# Editing a nanobody against ferrous iron transport protein A

Our target was ferrous iron transport protein A, from Archaea.

Target sequence: MARIYGSQGALKMTVMSLDVVPEGSEARIVRIGGGRHVIMRLLAMGVTPGSLVRIISNKMHGPVVIEVRSVTIGIGRGIARKILVEVIR

Starting nanobody, numbered sequentially rather than by an antibody scheme: EVQLVESGGGLVQAGGSLRLSCVASGITVEDDLMAWYRQPPGNERDWVATIFESFTSYADSVKGRFTVSRDNAKNTLYLQMNSLEPEDTATYYCWDNFDIIWGQGTLVTVSS

The two are predicted to dock like this:
Amino acid sequence: MARIYGSQGALKMTVMSLDVVPEGSEARIVRIGGGRHVIMRLLAMGVTPGSLVRIISNKMHGPVVIEVRSVTIGIGRGIARKILVEVIR
Amino acid sequence: EVQLVESGGGLVQAGGSLRLSCVASGITVEDDLMAWYRQPPGNERDWVATIFESFTSYADSVKGRFTVSRDNAKNTLYLQMNSLEPEDTATYYCWDNFDIIWGQGTLVTVSS
């Protein structure tokens, strides 16, 4: 669990990388990582810290397909491993 | 050690303006992906705005009213809040994406 707090101390949060989130889940983006160009593309597609996403497809191979702001996008597994989310439902 | 210290909150009447500051140490604001969040009383944390290099993005509820910016010489992130509404009442937090931290927060109360 990465440091996810400031004044809140021991913040209780279930955080996992996007590549292991079960399909059908709803999650909030906590952190995005990767190289500058990858980050800029994620931001441009609406994948930003705080965004709500729905996992449409995750077969544990091939891209993780998510819906963000009514747009469906596929995220390669290498990039998905660098995106941390808080699973809501 | 990375630290984020928010300030500039206070009590303001609806329609008013406020500028929040987030002074950072241990990171370089210019190179970081940073965001503002807010937590209304009794509610979950809500994303407000994100900045990375020239890219900025805003939650629909604040778009056109709030502006995120930075002063790289002061290593400080700002949130300019205009046309404030009572539903903007919240504790506002500065967020550092790469270190996954936020500061202590600064309380903004908007009265009708």
């Amino acid at each position: 669990m990465a440091r996810i707090y400031g004044s809140q101390g021991a913040l209780k949060m279930t955080v996992m990388s996007l590549d292991v989130v079960p399909e059908g889940s709803e999650a909030r983006i906590v952190r995005i990582g990767g190289g500058r160009h990858v980050i800029m593309r994620l931001l441009a597609m609406g994948v930003t810290p705080g965004s709500l996403v729905r996992i449409i497809s995750n077969k544990m191979h091939g891209p993780v397909v998510i819906e963000v702001r009514s747009v469906t996008i596929g995220i390669g597994r290498g990039i998905a491993r660098k995106i941390l989310v808080e699973v809501i439902r | 050690e990375v630290q984020l210290v928010e300030s500039g909150g206070g009590l303001v009447q609806a329609g008013g303006s406020l500028r929040l500051s987030c002074v950072a140490s241990g990171i370089t604001v210019e190179d970081d992906l940073m965001a503002w969040y807010r937590q209304p009383p009794g509610n979950e944390r809500d994303w407000v705005a994100t900045i990375f290099e020239s890219f900025t993005s805003y939650a629909d509820s604040v778009k056109g009213r709030f502006t995120v910016s930075r002063d790289n010489a002061k290593n400080t992130l700002y949130l300019q809040m205009n046309s404030l509404e009572p539903e903007d009442t919240a504790t506002y937090y500065c967020w550092d994406n790469f270190d996954i931290i936020w500061g202590q927060g600064t309380l903004v109360t908007v009265s009708s």

Every structure and every change in binding here came from a computational model's assessment of predicted interfaces, not from measurement.

## The CDR2 and CDR3 loops

We began with three edits to the starting nanobody, T50D, F55V and F98Y, which were predicted to diminish binding sharply. Beforehand, binder Thr50 had grazed target Thr48 and Pro49, while binder Phe55 lay against Met40 and Leu43 on a target helix. Binder Phe98 had rested on target Ile39 and made a backbone hydrogen bond to target Arg31. The variant could not be placed reliably, so we had no new contacts to compare, and the starting design remained the running best.

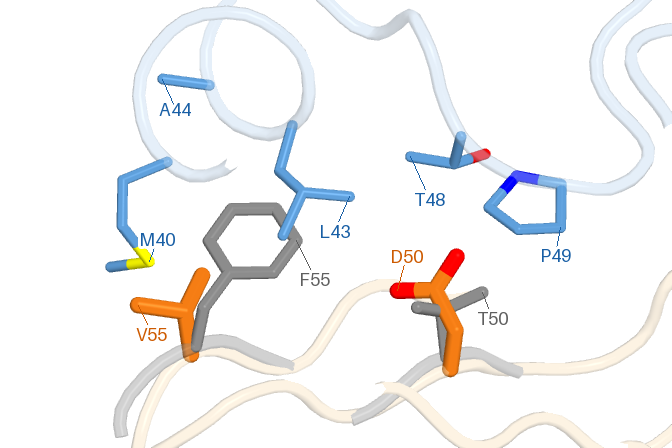
F55V and T50D laid onto the earlier pose near target Met40, Leu43, Thr48 and Pro49, with old side chains gray, new ones orange and target residues blue. Throughout, dashed lines are the polar contacts of just the one model drawn; the description keeps to bonds found in a majority of the models.

Round two paired F52L with N97H, and the modelled interface deteriorated badly. Binder Phe52 had spread its ring across target Arg36, Ile39, Met40 and Leu43, and binder Asn97 had hydrogen-bonded to the backbone of target Ile32. No dependable pose emerged afterwards. Leucine may have covered too little of the helix, or histidine may have fitted poorly where a small amide had been.

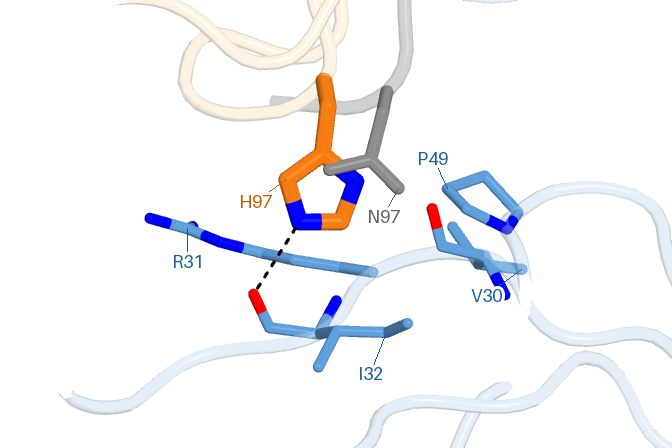
N97H beside target Val30, Arg31, Ile32 and Pro49.

In round three, T50K, F98M and I101R were expected to hurt a great deal. Binder Lys50 actually gained hydrogen bonds, to target Thr48 and the Pro49 backbone. Binder Met98 kept the backbone bond to target Arg31 but let go of Ile39, and binder Arg101 found no lasting partner. Meanwhile the nanobody shifted, and its framework residues Tyr37 and Trp47 lost their hold on target Gly50. The local gains apparently could not pay for the losses elsewhere.

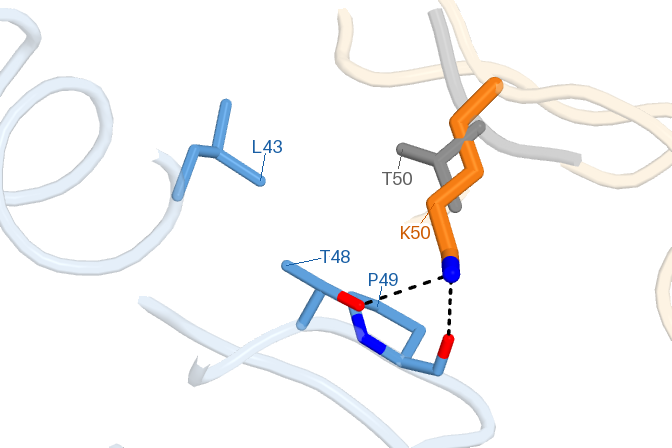
T50K with target Leu43, Thr48 and Pro49.

Round four brought E53W and F55A, and the modelled interaction got stronger. Binder Glu53 had formed a salt bridge with target Arg36; tryptophan gave that up and lay against both Arg36 and Met40. Binder Ala55 still reached target Met40, though no longer Leu43. The pose moved, and hydrogen bonds appeared from binder Thr50 to target Thr48 and from the backbone of binder Tyr58 to target Arg69. Relocating the bulky ring perhaps let CDR2 settle more comfortably, although neither edit could take the credit alone. Both entered the running best.

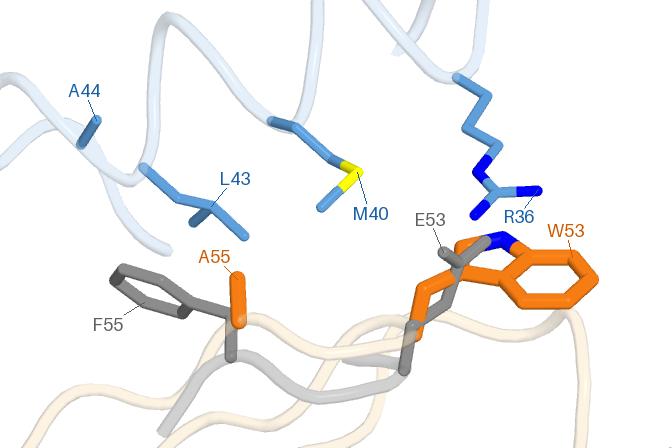
E53W and F55A against target Arg36, Met40, Leu43 and Ala44.

## Around target Arg31, Thr48 and Arg69

Round five was a single edit, I100V, and predicted binding hardly moved. Binder Ile100 had leaned on target Arg31, and valine, one carbon smaller, did the same. That carbon seemed to contribute little, and the running best kept its isoleucine.

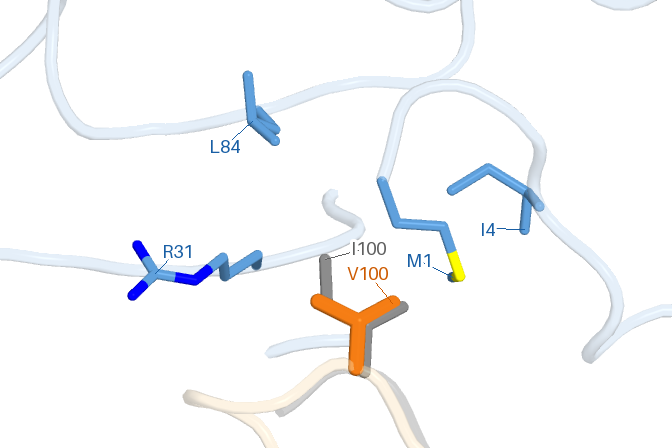
I100V near target Met1, Ile4, Arg31 and Leu84.

For round six the edits were A55G, Y58L and I100L, and the modelled interaction got much weaker. Binder Leu100 reached target Ile4 and Leu84 as well as Arg31. However, binder Gly55 had no side chain to offer target Met40, and binder Leu58 lost the backbone bond to target Arg69. The pose also slid, parting binder Tyr37 from target Gly50. As in round three, a richer contact at one spot came with a loosened framework.

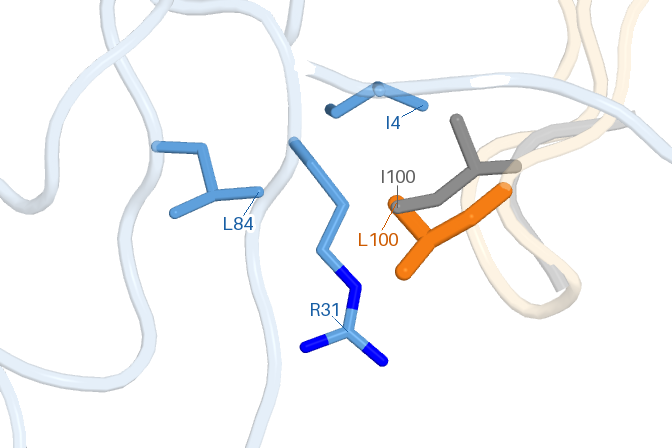
I100L among target Ile4, Arg31 and Leu84.

T50L and S57N, in round seven, were predicted to diminish binding. Binder Leu50 touched target Leu43 and Thr48, but without threonine's hydroxyl it could not keep the hydrogen bond to Thr48. Binder position 57 merely traded a faint contact with target Thr48 for one with Leu43. Nearby, binder Trp47 lost packing against target Thr48 and Gly50, and the bond to target Arg69 disappeared. The larger leucine may have crowded its neighbours.

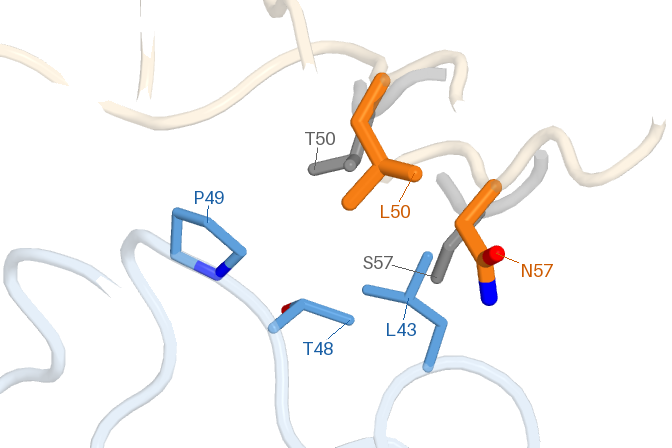
T50L and S57N alongside target Leu43, Thr48 and Pro49.

With Y58F, F98Y and I100F in round eight, the modelled interface deteriorated severely. In the running best, binder Tyr58 bonded through its backbone to target Arg69, and binder Phe98 and Ile100 both engaged target Arg31. The variant's position was too uncertain to interpret. Enlarging two nearby CDR3 side chains might have overfilled that region, but this was only a guess.

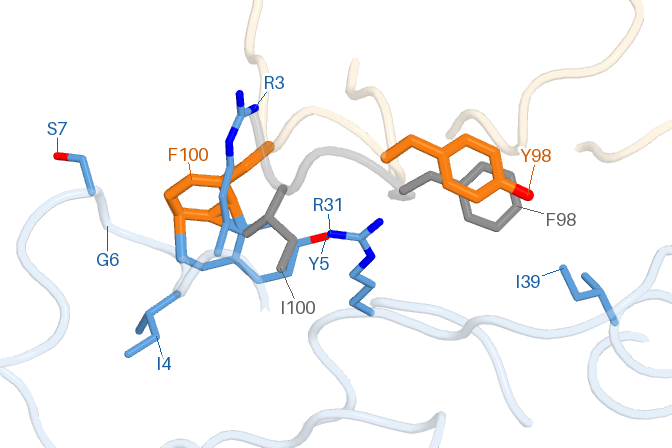
I100F and F98Y with target residues including Ile4, Tyr5, Arg31 and Ile39.

Round nine combined T50Y, F52Y and Y58F, a set that was expected to hurt. Binder Tyr52 covered the same helical target residues as phenylalanine had. Binder Tyr50, though, lost the hydrogen bond to target Thr48, binder Phe58 came away from target Arg69, and binder Trp47 again lost packing. We had seen those losses in round seven, which suggested bulk at position 50 as the common cause.

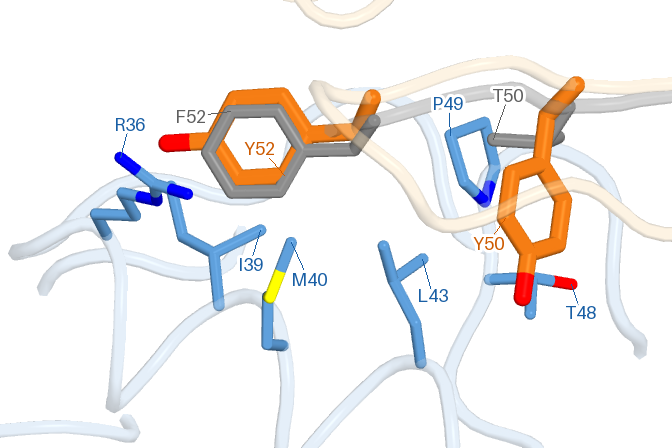
F52Y and T50Y facing target Arg36, Ile39, Met40, Leu43, Thr48 and Pro49.

## Target Pro49 and the nearby strand and helix

In round ten we had L33I and S54G, and the modelled interaction became far weaker. Binder Leu33 had sat against target Pro49, while binder Ser54 only brushed target Met40. The model found no convincing arrangement for the variant, and those modest contacts did not explain so large an effect. Isoleucine branches closer to the backbone and glycine adds flexibility, so altered loop shape was one possibility.

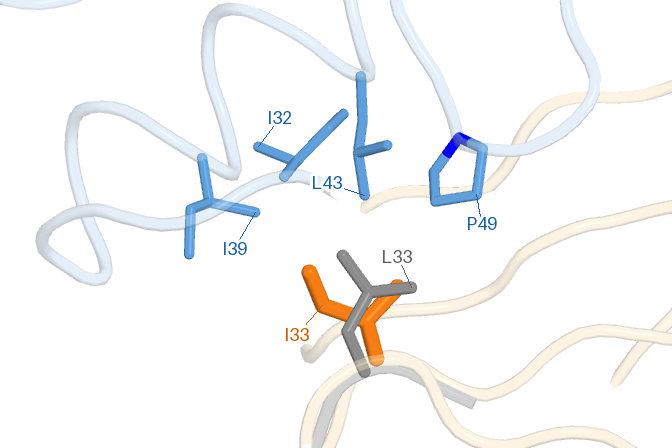
L33I near target Ile32, Ile39, Leu43 and Pro49.

Round eleven, N97T with F98L, was predicted to diminish binding greatly. Consider what the original pair did: binder Asn97 and Phe98 both made backbone hydrogen bonds to target Arg31, and Asn97 also bonded to the backbone of target Ile32 and touched Pro49. The replacements gave no trustworthy pose. Threonine was perhaps too short to stand in for the amide, and leucine may have met target Ile39 less well than a ring did.

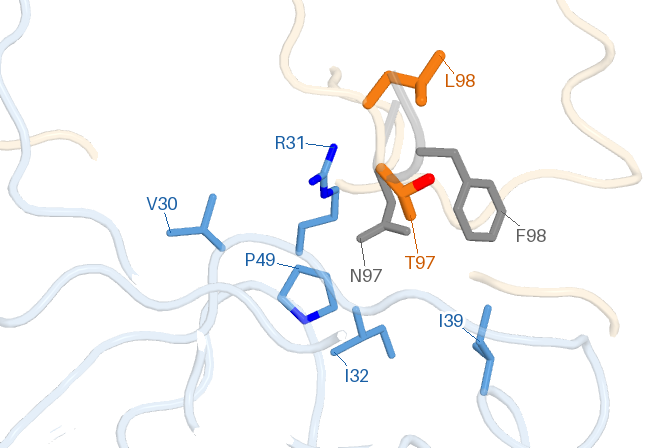
N97T and F98L beside target Arg31, Ile32, Ile39 and Pro49.

T50Y and F52L came together in round twelve and were expected to hurt badly. They removed the binder hydroxyl that bonded to target Thr48 and the binder ring that spanned the target helix from Arg36 to Leu43. Where the variant would sit was unclear. Each edit had already appeared in an unfavorable combination, and this round could not separate them.

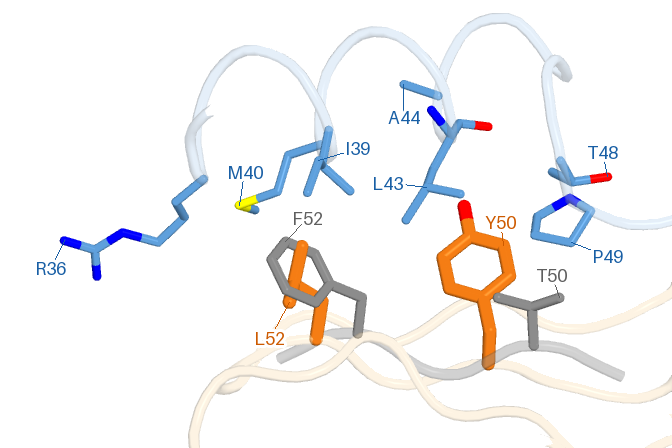
F52L and T50Y with target Arg36, Ile39, Met40, Leu43 and Thr48.

Round thirteen tried N97F and F98L, and the modelled interface deteriorated steeply. In effect, the binder's aromatic ring moved one place along, from beside target Ile39 to the site where Asn97 had bonded to target Ile32. No reliable contacts could be read afterwards. A phenyl ring cannot supply an amide's hydrogen bond, which may have mattered, though F98L was again a possible cause.

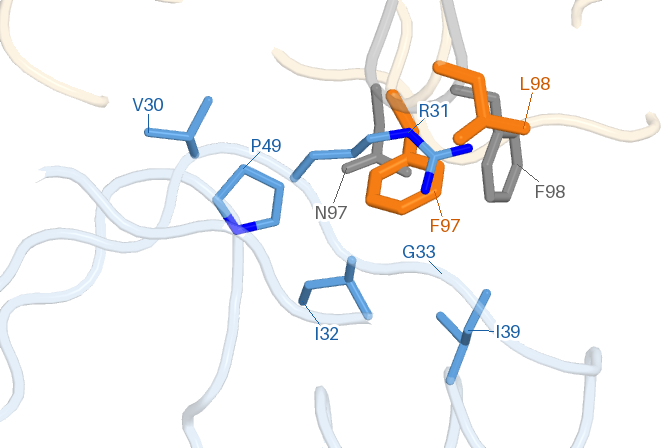
N97F and F98L laid onto the earlier pose, by target Arg31, Ile32, Ile39 and Pro49.

After W53D and N97D in round fourteen, the modelled interaction was very much weaker. Binder Trp53 had offered a broad surface to target Arg36 and Met40, which a short, charged aspartate could hardly match. At binder position 97, aspartate kept asparagine's shape but lacked its side-chain hydrogen-bond donor, a plausible problem beside the target Ile32 backbone. With no settled pose, both ideas remained inferences. The running best was still the design from round four.

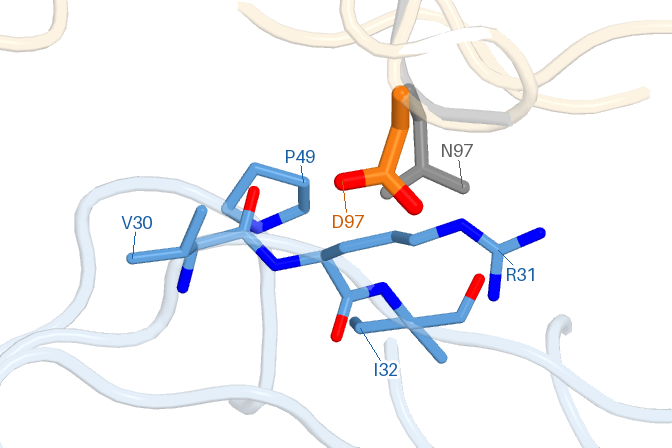
N97D overlaid on the earlier pose, next to target Val30, Arg31, Ile32 and Pro49.

## CDR1 and the contacts around the helix

Round fifteen made one edit, M34L, which was predicted to boost binding. Neither methionine nor leucine at this binder position kept up any contact with the target. Its neighbour, binder Leu33, nevertheless regained a contact with target Leu43 that had been lost in round four. This position usually points into a nanobody's core, so the effect was probably indirect, through the seating of CDR1. Leu34 joined the running best.

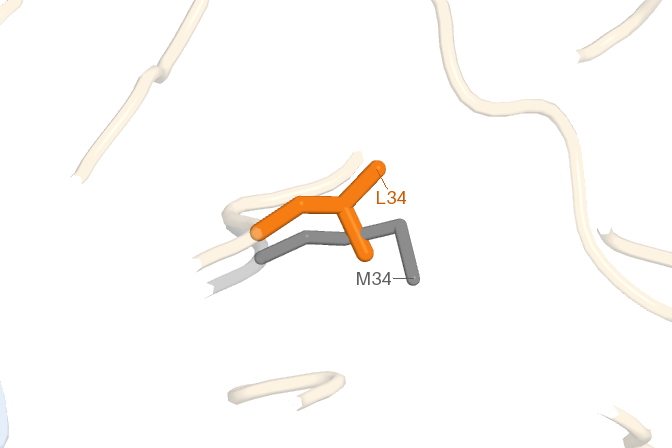
M34L in the binder, with no target residue close enough to be drawn.

In round sixteen, with A55V, Y58F and I100M, the modelled interface improved. By then binder Ala55 touched both target Met40 and Leu43, and valine met them with a larger nonpolar side chain. Binder Phe58 retained the bond to target Arg69, which used the backbone and needed no tyrosine hydroxyl. Binder Met100 stayed on target Arg31 while exchanging Tyr5 for Leu84. Closer nonpolar packing was a reasonable reading, without singling out any edit, and all three were carried forward.

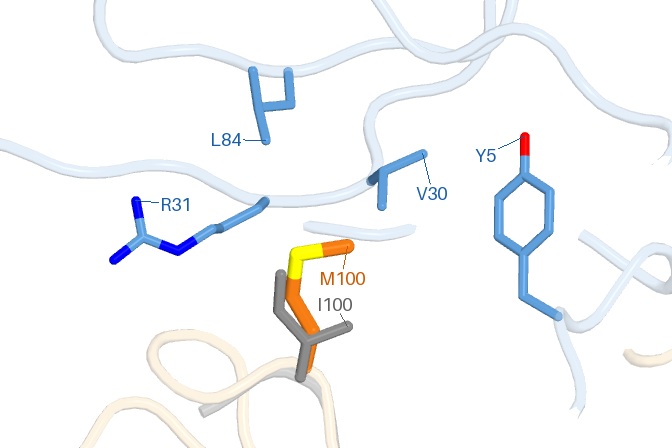
I100M among target Tyr5, Val30, Arg31 and Leu84.

F52Y and W53T, in round seventeen, were expected neither to help nor to hurt appreciably. Binder Tyr52 preserved the phenylalanine's helical contacts, and the much smaller binder Thr53 still reached target Arg36 and Met40. Tryptophan's size therefore did not seem essential, at least alongside Tyr52. Neither edit was kept.

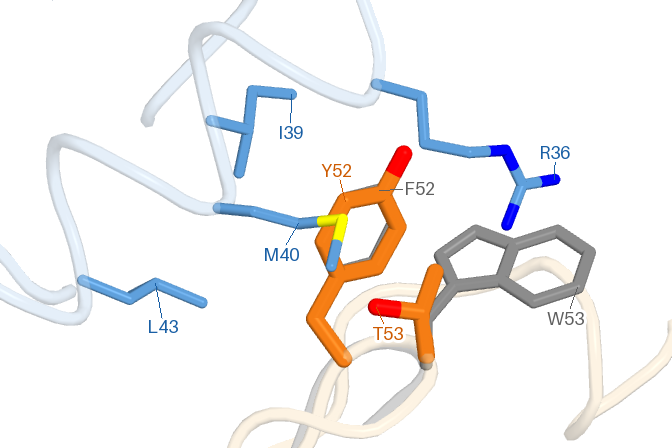
F52Y and W53T against target Arg36, Ile39, Met40 and Leu43.

Round eighteen, S57G, left the modelled interaction about as strong as before. Binder Ser57 had only skimmed target Thr48, and glycine made no persistent contact. There was apparently little to lose here, and the running best stayed as it was.

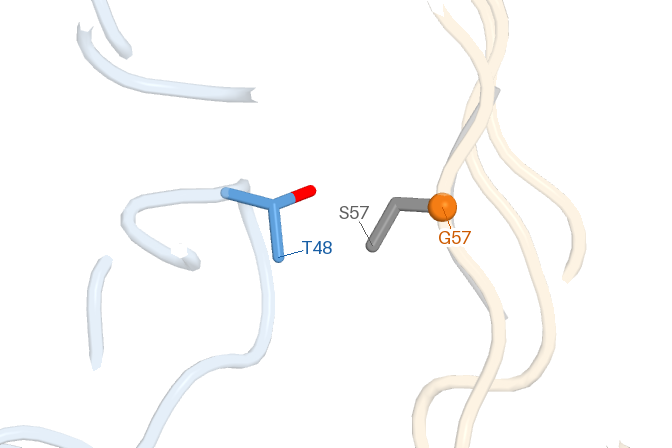
S57G near target Thr48.

In round nineteen, F98Y on its own was predicted to diminish binding. Binder Tyr98 kept both the backbone bond to target Arg31 and the contact with Ile39, so the contacts did not account for the decline. The added hydroxyl may have been awkward to accommodate near a nonpolar surface. Phenylalanine stayed.

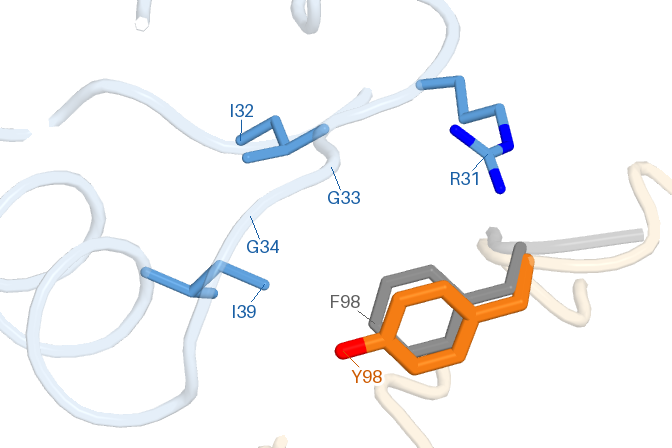
F98Y beside target Arg31, Ile32, Gly33, Gly34 and Ile39.

## The whole interface

The overall best was the design from round sixteen, carrying M34L, E53W, F55V, Y58F and I100M relative to the start. Its interface was modelled with confidence, and its predicted binding was far stronger than the starting nanobody's.

Final sequence: EVQLVESGGGLVQAGGSLRLSCVASGITVEDDLLAWYRQPPGNERDWVATIFWSVTSFADSVKGRFTVSRDNAKNTLYLQMNSLEPEDTATYYCWDNFDMIWGQGTLVTVSS

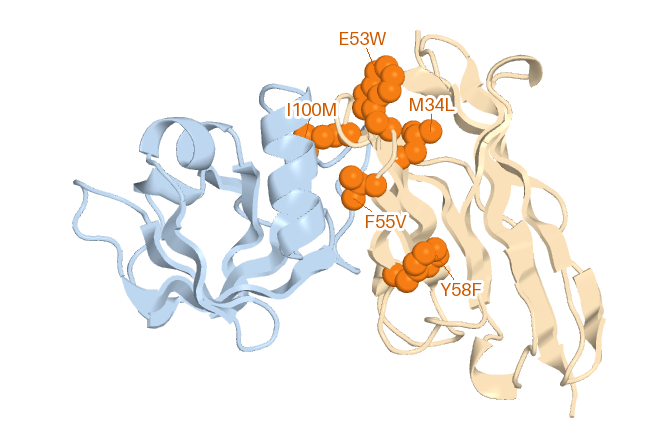
The final complex, with the target pale blue, the binder pale orange and side chains that differ from the start shown as orange spheres.

So what did this target want from a binder? Over the target helix bearing Arg36, Ile39, Met40 and Leu43, the predictions favored a largely nonpolar cover. That meant an aromatic ring at binder position 52, a small hydrophobic side chain at 55, and an uncharged residue such as tryptophan or threonine at 53, where the salt bridge was dispensable. Binder Leu33 joined this patch, apparently helped by Leu34.

At target Arg31 and Ile32, they favored binder Asn97 and Phe98, with a nonaromatic hydrophobic residue such as methionine at 100. Around target Thr48, Pro49 and Gly50, they favored the binder's small, neutral, hydrogen-bonding Thr50 and its framework Tyr37 and Trp47. Beside these, the backbone of binder position 58 could hold target Arg69 with either tyrosine or phenylalanine in place.

The predictions argued against bulk or charge at binder position 50, leucine at 52, and replacement of Asn97, though each was only tried alongside other edits. They also disfavored poses that pulled the framework off target Gly50. The most direct warning concerned binder Phe98, where a single added hydroxyl was enough to weaken the modelled interaction.